Student: This site on Peptidase M15 from Actinomycetes mixes acidic and basic side chains with hydrophobic ones and a loop rich in proline and glycine. How does one nanobody accommodate all that?

The target sequence is: MAGDQFLNATLEVKRKFIRRKAGEMGLTVTSEYRNDPNSFHGKNRAIDVAGAPAAMARFFRAFEPLAREKKGVRELFYDPVGAWDNFQRIPPVGGHSDHVHIAFDPPPTSS

The starting nanobody is: QVQLQESGGGLVQAGGSLRLSCAASGSLDGVRALGWYRQAPGKQRELVAAILSDGRTDYANSVKGRFTISRDNAANTVYLQMNSLKPEDTAVYYCNVYKRVGEYLSKLYWGQGTQVTVSS

Predicted complex (target, then binder):
Amino acid sequence: MAGDQFLNATLEVKRKFIRRKAGEMGLTVTSEYRNDPNSFHGKNRAIDVAGAPAAMARFFRAFEPLAREKKGVRELFYDPVGAWDNFQRIPPVGGHSDHVHIAFDPPPTSS
Amino acid sequence: QVQLQESGGGLVQAGGSLRLSCAASGSLDGVRALGWYRQAPGKQRELVAAILSDGRTDYANSVKGRFTISRDNAANTVYLQMNSLKPEDTAVYYCNVYKRVGEYLSKLYWGQGTQVTVSS
């Protein structure tokens, strides 16, 4: 899916795409919604995936352009490889060595 | 806005201990991670220890079993207890807060750092 297609997709289309990419890489979705007001999981706007370290690294790198280029990925965390927040690279935040965390935005408002 | 001030650094002999403190001013509501990072000359800043919002702790492999991160919510302070110090632990240690500041925004806050020097 091209970056603008992802950016403009509905939240549910984004979830479906992320789940599909995870499955293609042999990863399991381990979390989506949870009752956590301090994370995007609390807004049903985040997905955690887990599996082999090489597959998690590949997943991270596949989504990295969308985080860097402001194309709808708000957060992308995998401690062994890196972290992206608000379209900027940040130091690894800890607690993300056994999964990849991806958070995503709703499509931009046309109003 | 959060401001962070580290203290407790200094010179210590190998095998010794130090306790670092990080006093926070401002609200820690919305904290997603509290952490200690370190940077030796010519190296990248690395995560040493973190407390996550759900209370889990995480440590760099090089410090597991020797360092303990803890938090005193009443004092608005984060600690790093460093035992069995090695010359390789020599670095500037930075306190970090990663917290939510809006519906779509989180922000990193850094202290100025405190020097830890471990002599052989």

Tutor: We can compare variants, numbering each chain sequentially rather than by an antibody scheme. All structures and outcomes here come from computation, not experiment.

At the start, the binder's R32 in CDR1 forms a salt bridge with target E75, while L52 and D58 in CDR2 lie against target G95. CDR3 reaches target residues including K43, R45, F77 and I90. From the framework, binder Y37 and W110 rest on target P91.

Student: Taking the start as the current lead, what is the expected outcome of L105I?

Tutor: Binding is likely comparable. This CDR3 leucine only grazes target N86, and isoleucine, its isomer, grazes N86 and R74. Little seems to be at stake, and the lead stays unchanged.

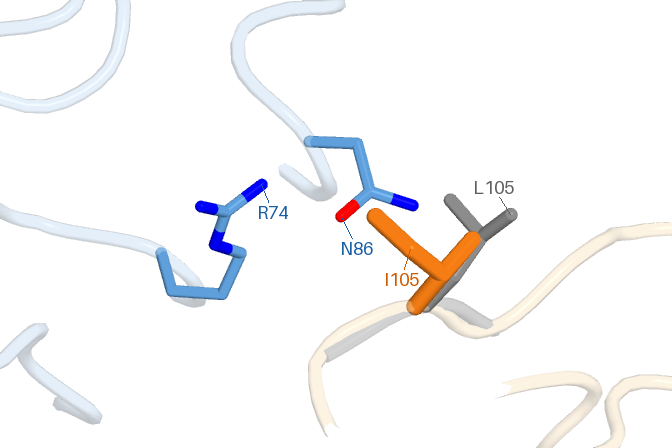
L105I beside target R74 and N86, with the old side chain gray, the new one orange and target residues blue. Throughout, dashed lines are the polar contacts of just the one model drawn; some don't hold up in repeat predictions, and the text doesn't count them.

Student: How does Y98S fare?

Tutor: It is predicted to fare far worse. In CDR3, Y98 packs against target F77, D85 and V93 and hydrogen-bonds to D85. With serine, no reliable binding pose emerges. It keeps a hydroxyl but presumably lacks the reach and surface that the ring supplies.

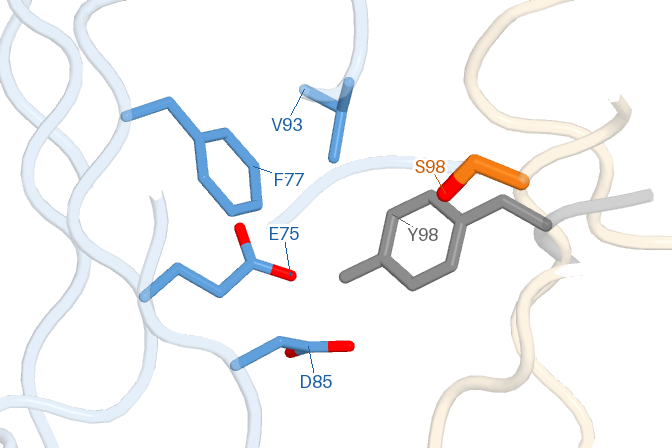
Y98S with target E75, F77, D85 and V93.

Student: Does A33K/E103Y damage the interface?

Tutor: No, it likely benefits binding, and it becomes the current lead. In CDR1, alanine barely reaches target V93, whereas lysine packs against it, plausibly through its hydrocarbon stem. In CDR3, position 103 trades a salt bridge with target K43 for packing on that residue. Binder R100 also gains a hydrogen bond to target N38, and binder L105 settles against target R74. Neither substitution can take the credit alone.

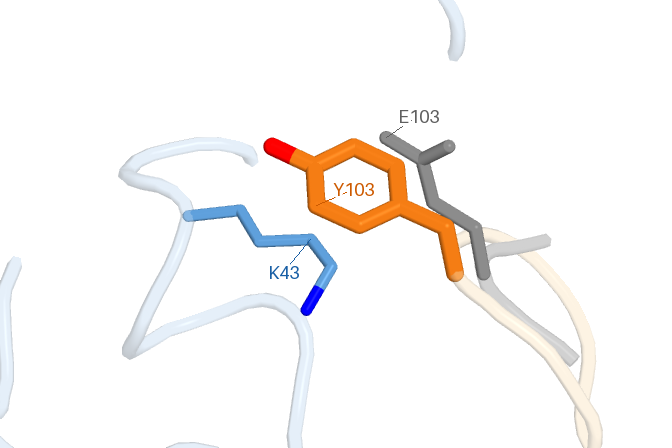
E103Y with target K43.

Student: Is binding up, down or flat after D58E/L108Q?

Tutor: Sharply down in the prediction, so both are dropped. E58 keeps the hydrogen bond to the backbone of target G95 and remains near the like-charged D79, but no longer packs on G95. In CDR3, L108 packs on target I90, which polar glutamine only brushes. Binder R100 also loses hydrogen bonds to target P37 and N38. Either substitution could be responsible.

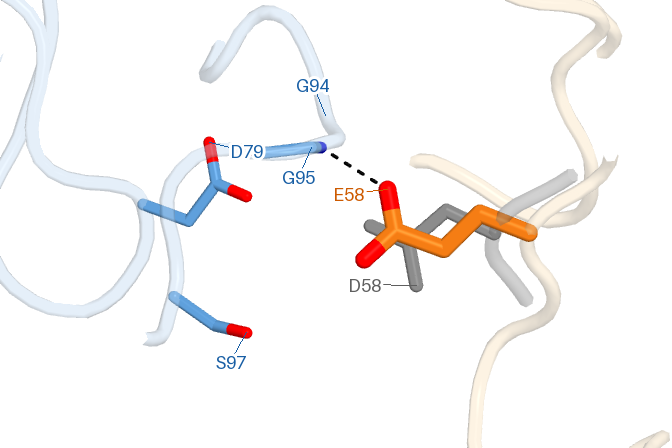
D58E with target D79, G94, G95 and S97.

Student: Imagine the current lead with R32Q/K33S. How would its affinity compare?

Tutor: Predicted affinity is far lower, with no dependable pose. R32 pairs with target E75, hydrogen-bonds to the N38 backbone and packs on N38 and S39. Neutral glutamine cannot make that salt bridge, and serine is probably too short to replace K33 against target V93.

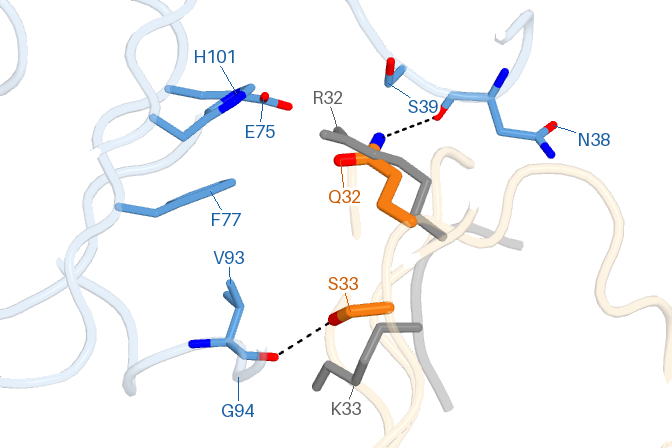
R32Q/K33S with target N38, S39, E75, F77, V93, G94 and H101.

Student: What should we expect from R32P alone?

Tutor: Binding is likely severely impaired, again without a trustworthy pose. This time the loss belongs to position 32. Proline removes the charge and reach that serve target E75 and N38, though it may also distort CDR1.

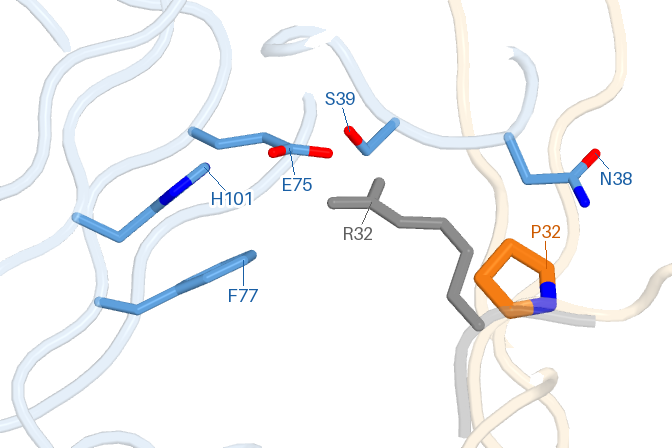
R32P with target N38, S39, E75, F77 and H101.

Student: How does G30N/L52V compare with the current lead?

Tutor: It fares far worse in the model, which cannot place it with confidence. In the lead, G30 in CDR1 only skims target N38, and L52 skims G94 and G95. Such light contacts don't explain the loss. Replacing a flexible glycine or introducing a beta-branched valine might alter loop shape.

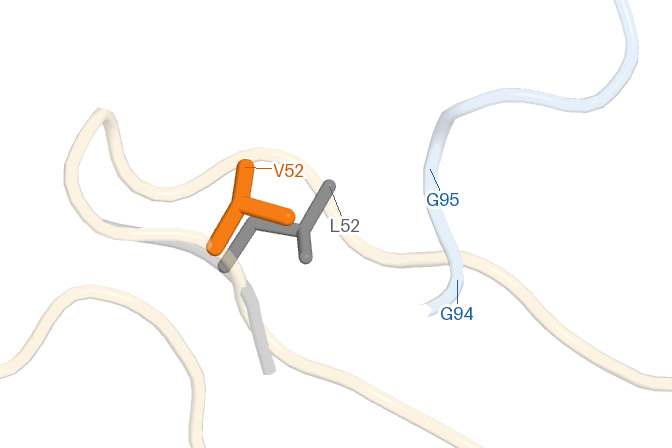
L52V with target G94 and G95.

Student: Does V31I/L108T harm the interface?

Tutor: Yes, binding likely suffers badly. Position 31 in CDR1 grazes target N38 either way, but T108 makes no stable target contact where leucine packs on I90. Binder Y104 gains packing on target P106, while binder R100 loses its hydrogen bond to target N38. Both poor variants at 108 put a polar residue beside I90, which suggests a hydrophobic preference, although each carries a second substitution.

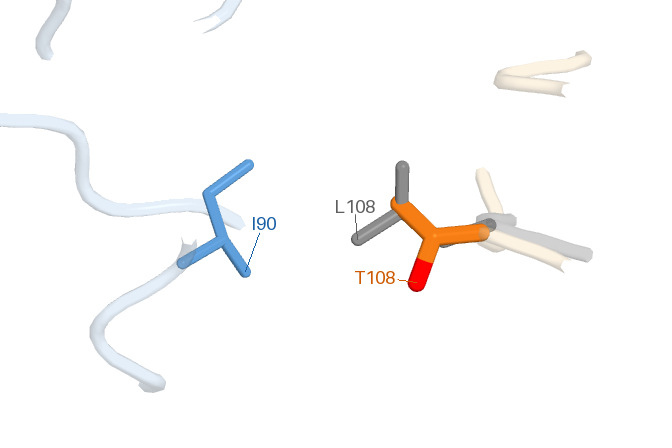
L108T with target I90.

Student: Up, down or flat after L105V?

Tutor: Down, as computed. In the current lead, binder L105 packs on target R74, while valine merely brushes N86. The hydrogen bond from binder R100 to target N38 goes too. Since isoleucine is tolerated in the starting design, valine's smaller size is a likelier cause than its branching.

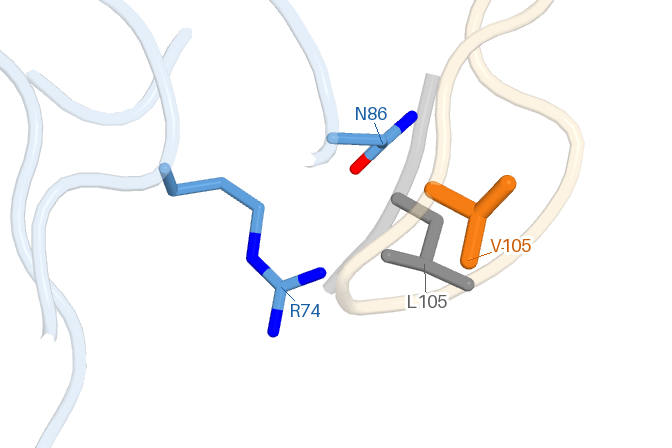
L105V with target R74 and N86.

Student: Suppose the only changes are S53R/D58Y. What happens to affinity?

Tutor: It is expected to be far lower, and no convincing pose appears. In CDR2, S53 lightly touches target D36, so arginine might look like a good partner. But both replacements are bulky, and tyrosine removes the aspartate that fits against target G95. Crowding is plausible at either position.

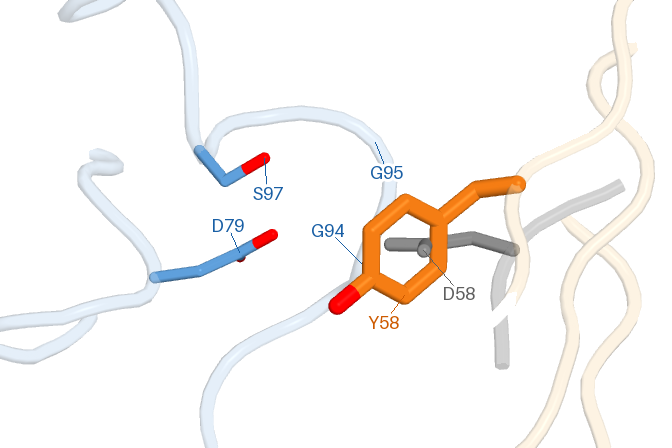
D58Y with target D79, G94, G95 and S97.

Student: What is the expected outcome of Y98H/Y104R?

Tutor: Binding is likely impaired. H98 keeps the packing on target F77 and the hydrogen bond to D85, but loses tyrosine's packing on D85 and its bond to E75. In CDR3, Y104 packs on target R45. Arginine instead forms a salt bridge with target D105 and a backbone hydrogen bond to R74, whose positive charge is also close.

Elsewhere, binder S53 gains a hydrogen bond to target D36 and binder Y103 engages target R45, while binder R100 loses its bond to target N38. The new contacts apparently don't compensate, and the lead stands.

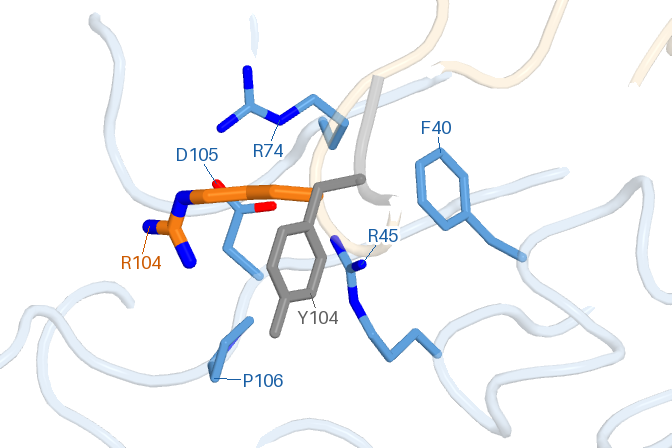
Y104R with target F40, R45, R74, D105 and P106.

Student: How does Y104D fare?

Tutor: It is predicted to fare better, and it becomes the current lead. Where tyrosine packs on target R45, aspartate forms salt bridges with both K43 and R45 and packs on F40. Pairing with two basic residues seems to outweigh the nearby negative charge of target D105. It does so even though binder R100 loses its bond to the target P37 backbone and binder L105 stops packing on target R74.

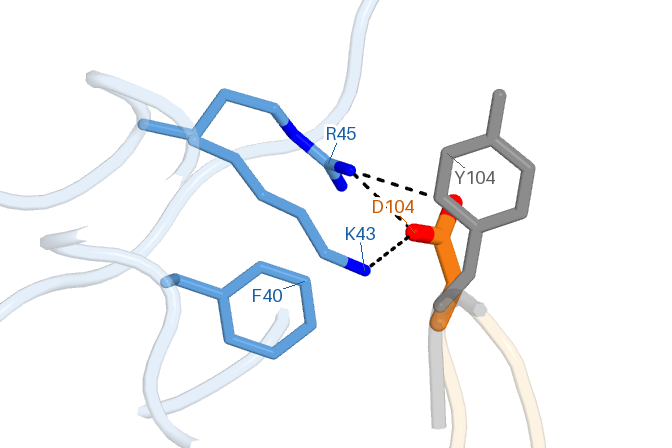
Y104D with target F40, K43 and R45.

Student: Does D58L damage the interface?

Tutor: Yes, predicted binding suffers greatly, with no credible pose. Leucine would remove the like-charge pairing with target D79, but its side chain cannot hydrogen-bond to the G95 backbone. The glutamate variant keeps that bond and still does poorly, albeit with a second substitution, so I infer that aspartate's short length matters along with its polarity.

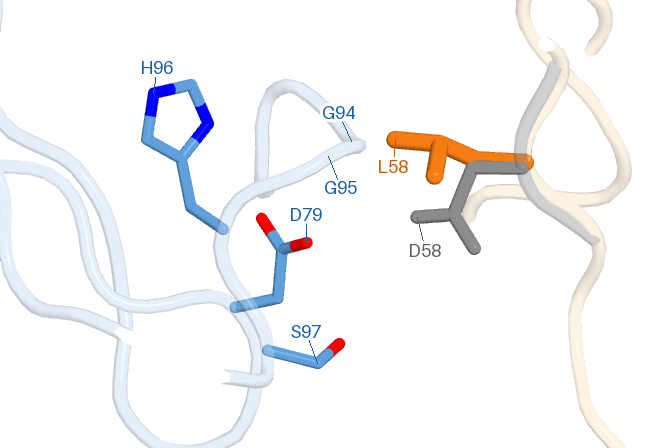
D58L laid onto the earlier design's pose, with target D79, G94, G95, H96 and S97.

Student: Up, down or flat after S106I?

Tutor: Far down in the prediction, with no settled pose. Binder S106 in CDR3 makes a backbone hydrogen bond to target N86. Isoleucine has the same backbone atoms, so that contact alone doesn't explain the result. A larger hydrophobic side chain may not fit where the chains come so close.

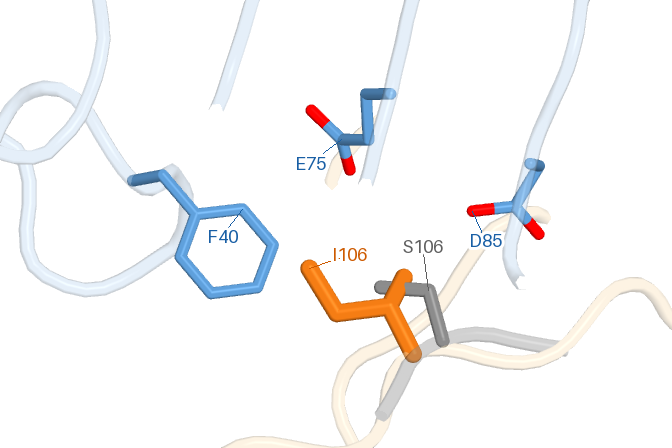
S106I with target F40, E75 and D85.

Student: Imagine the current lead with L105I/L108M. How would its affinity compare?

Tutor: Predicted affinity is higher, and this becomes the current lead. Binder I105 only grazes target R74 and N86, little more than leucine does. M108 keeps the packing on target I90 and extends it to V93. Binder Y98 also packs on V93 now, while losing its hydrogen bond to target E75.

Flexible, hydrophobic methionine plausibly fills this patch better. L105I makes little difference in the starting design, which points toward L108M, but the two aren't separated in this background.

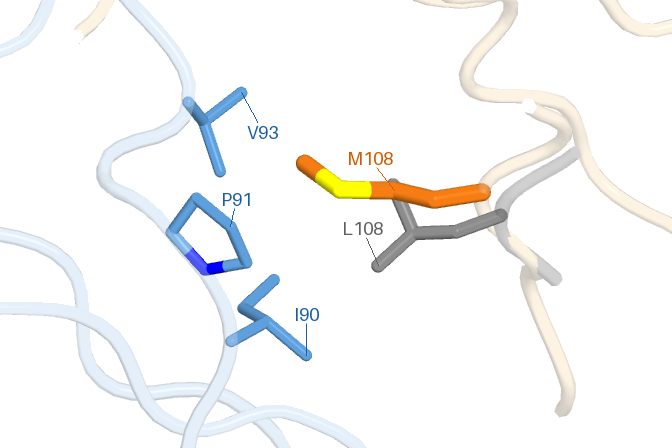
L108M with target I90, P91 and V93.

Student: What do you expect from L52Y/S106L?

Tutor: Binding is likely much impaired, and the pose is unresolved. Binder L52 packs on target G95, and binder S106 holds the backbone bond to target N86. Both replacements add bulk. The result fits the idea of limited room at 106, though tyrosine at 52 may contribute.

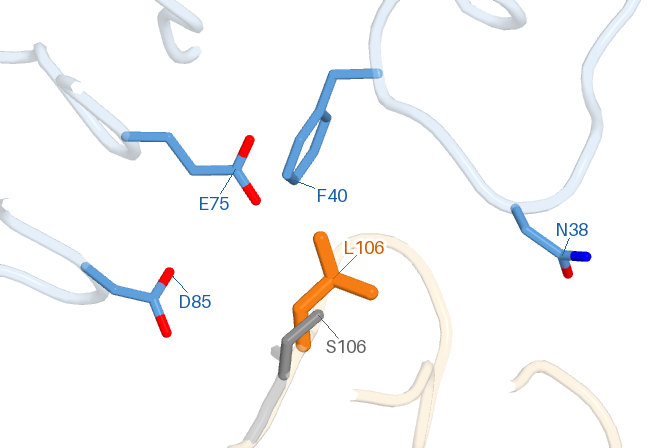
S106L with target N38, F40, E75 and D85.

Student: How does K33I/Y103E fare?

Tutor: About equally in the prediction, so the lead is retained. Isoleucine packs on target V93 as lysine does, suggesting that hydrocarbon serves position 33 without needing a charge. E103 keeps the backbone hydrogen bond to target K43 but loses tyrosine's packing. Binder L47 and A50 gain packing on target G94, and binder D58 shifts its hydrogen bond from target G95 to S97.

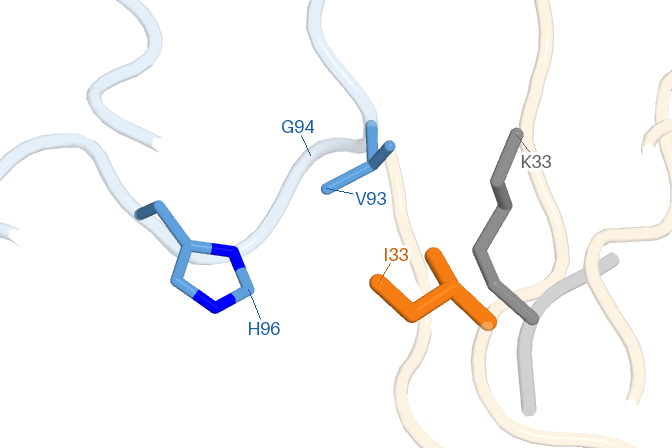
K33I with target V93, G94 and H96.

Student: Which design is best overall?

Tutor: The one carrying A33K/E103Y/Y104D/L105I/L108M. It is predicted to bind far better than the start, with a confidently modelled interface.

Its sequence is: QVQLQESGGGLVQAGGSLRLSCAASGSLDGVRKLGWYRQAPGKQRELVAAILSDGRTDYANSVKGRFTISRDNAANTVYLQMNSLKPEDTAVYYCNVYKRVGYDISKMYWGQGTQVTVSS

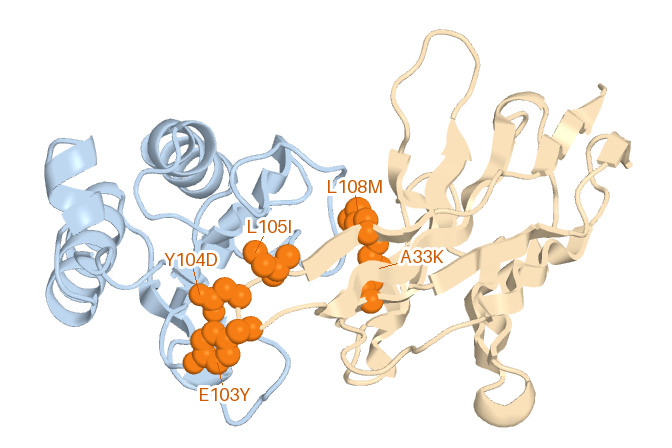
The final complex, with the target pale blue, the binder pale orange and side chains that differ from the start as orange spheres.

Student: So what does this target want from a binder?

Tutor: The predictions favor keeping four binder residues: R32 against target E75 and N38, D58 against the glycine loop, Y98 across F77, D85 and V93, and a small S106 beside N86. A single substitution at each is enough to lose a reliable pose.

They also favor aspartate at binder 104, pairing with target K43 and R45, and a hydrophobic side chain at 108, with methionine covering target I90 and V93. Binder 33 appears to need enough hydrocarbon to reach target V93, while 103 can be tyrosine or glutamate in the combinations seen. Framework Y37 and W110 contact target P92 and P91 but are never varied.

They argue against removing the arginine at binder 32, shrinking 98 or 105, and putting bulky hydrophobic residues at 58 or 106. Polar residues at 108 and replacements at 52 also look unfavorable, though that evidence comes only from paired substitutions.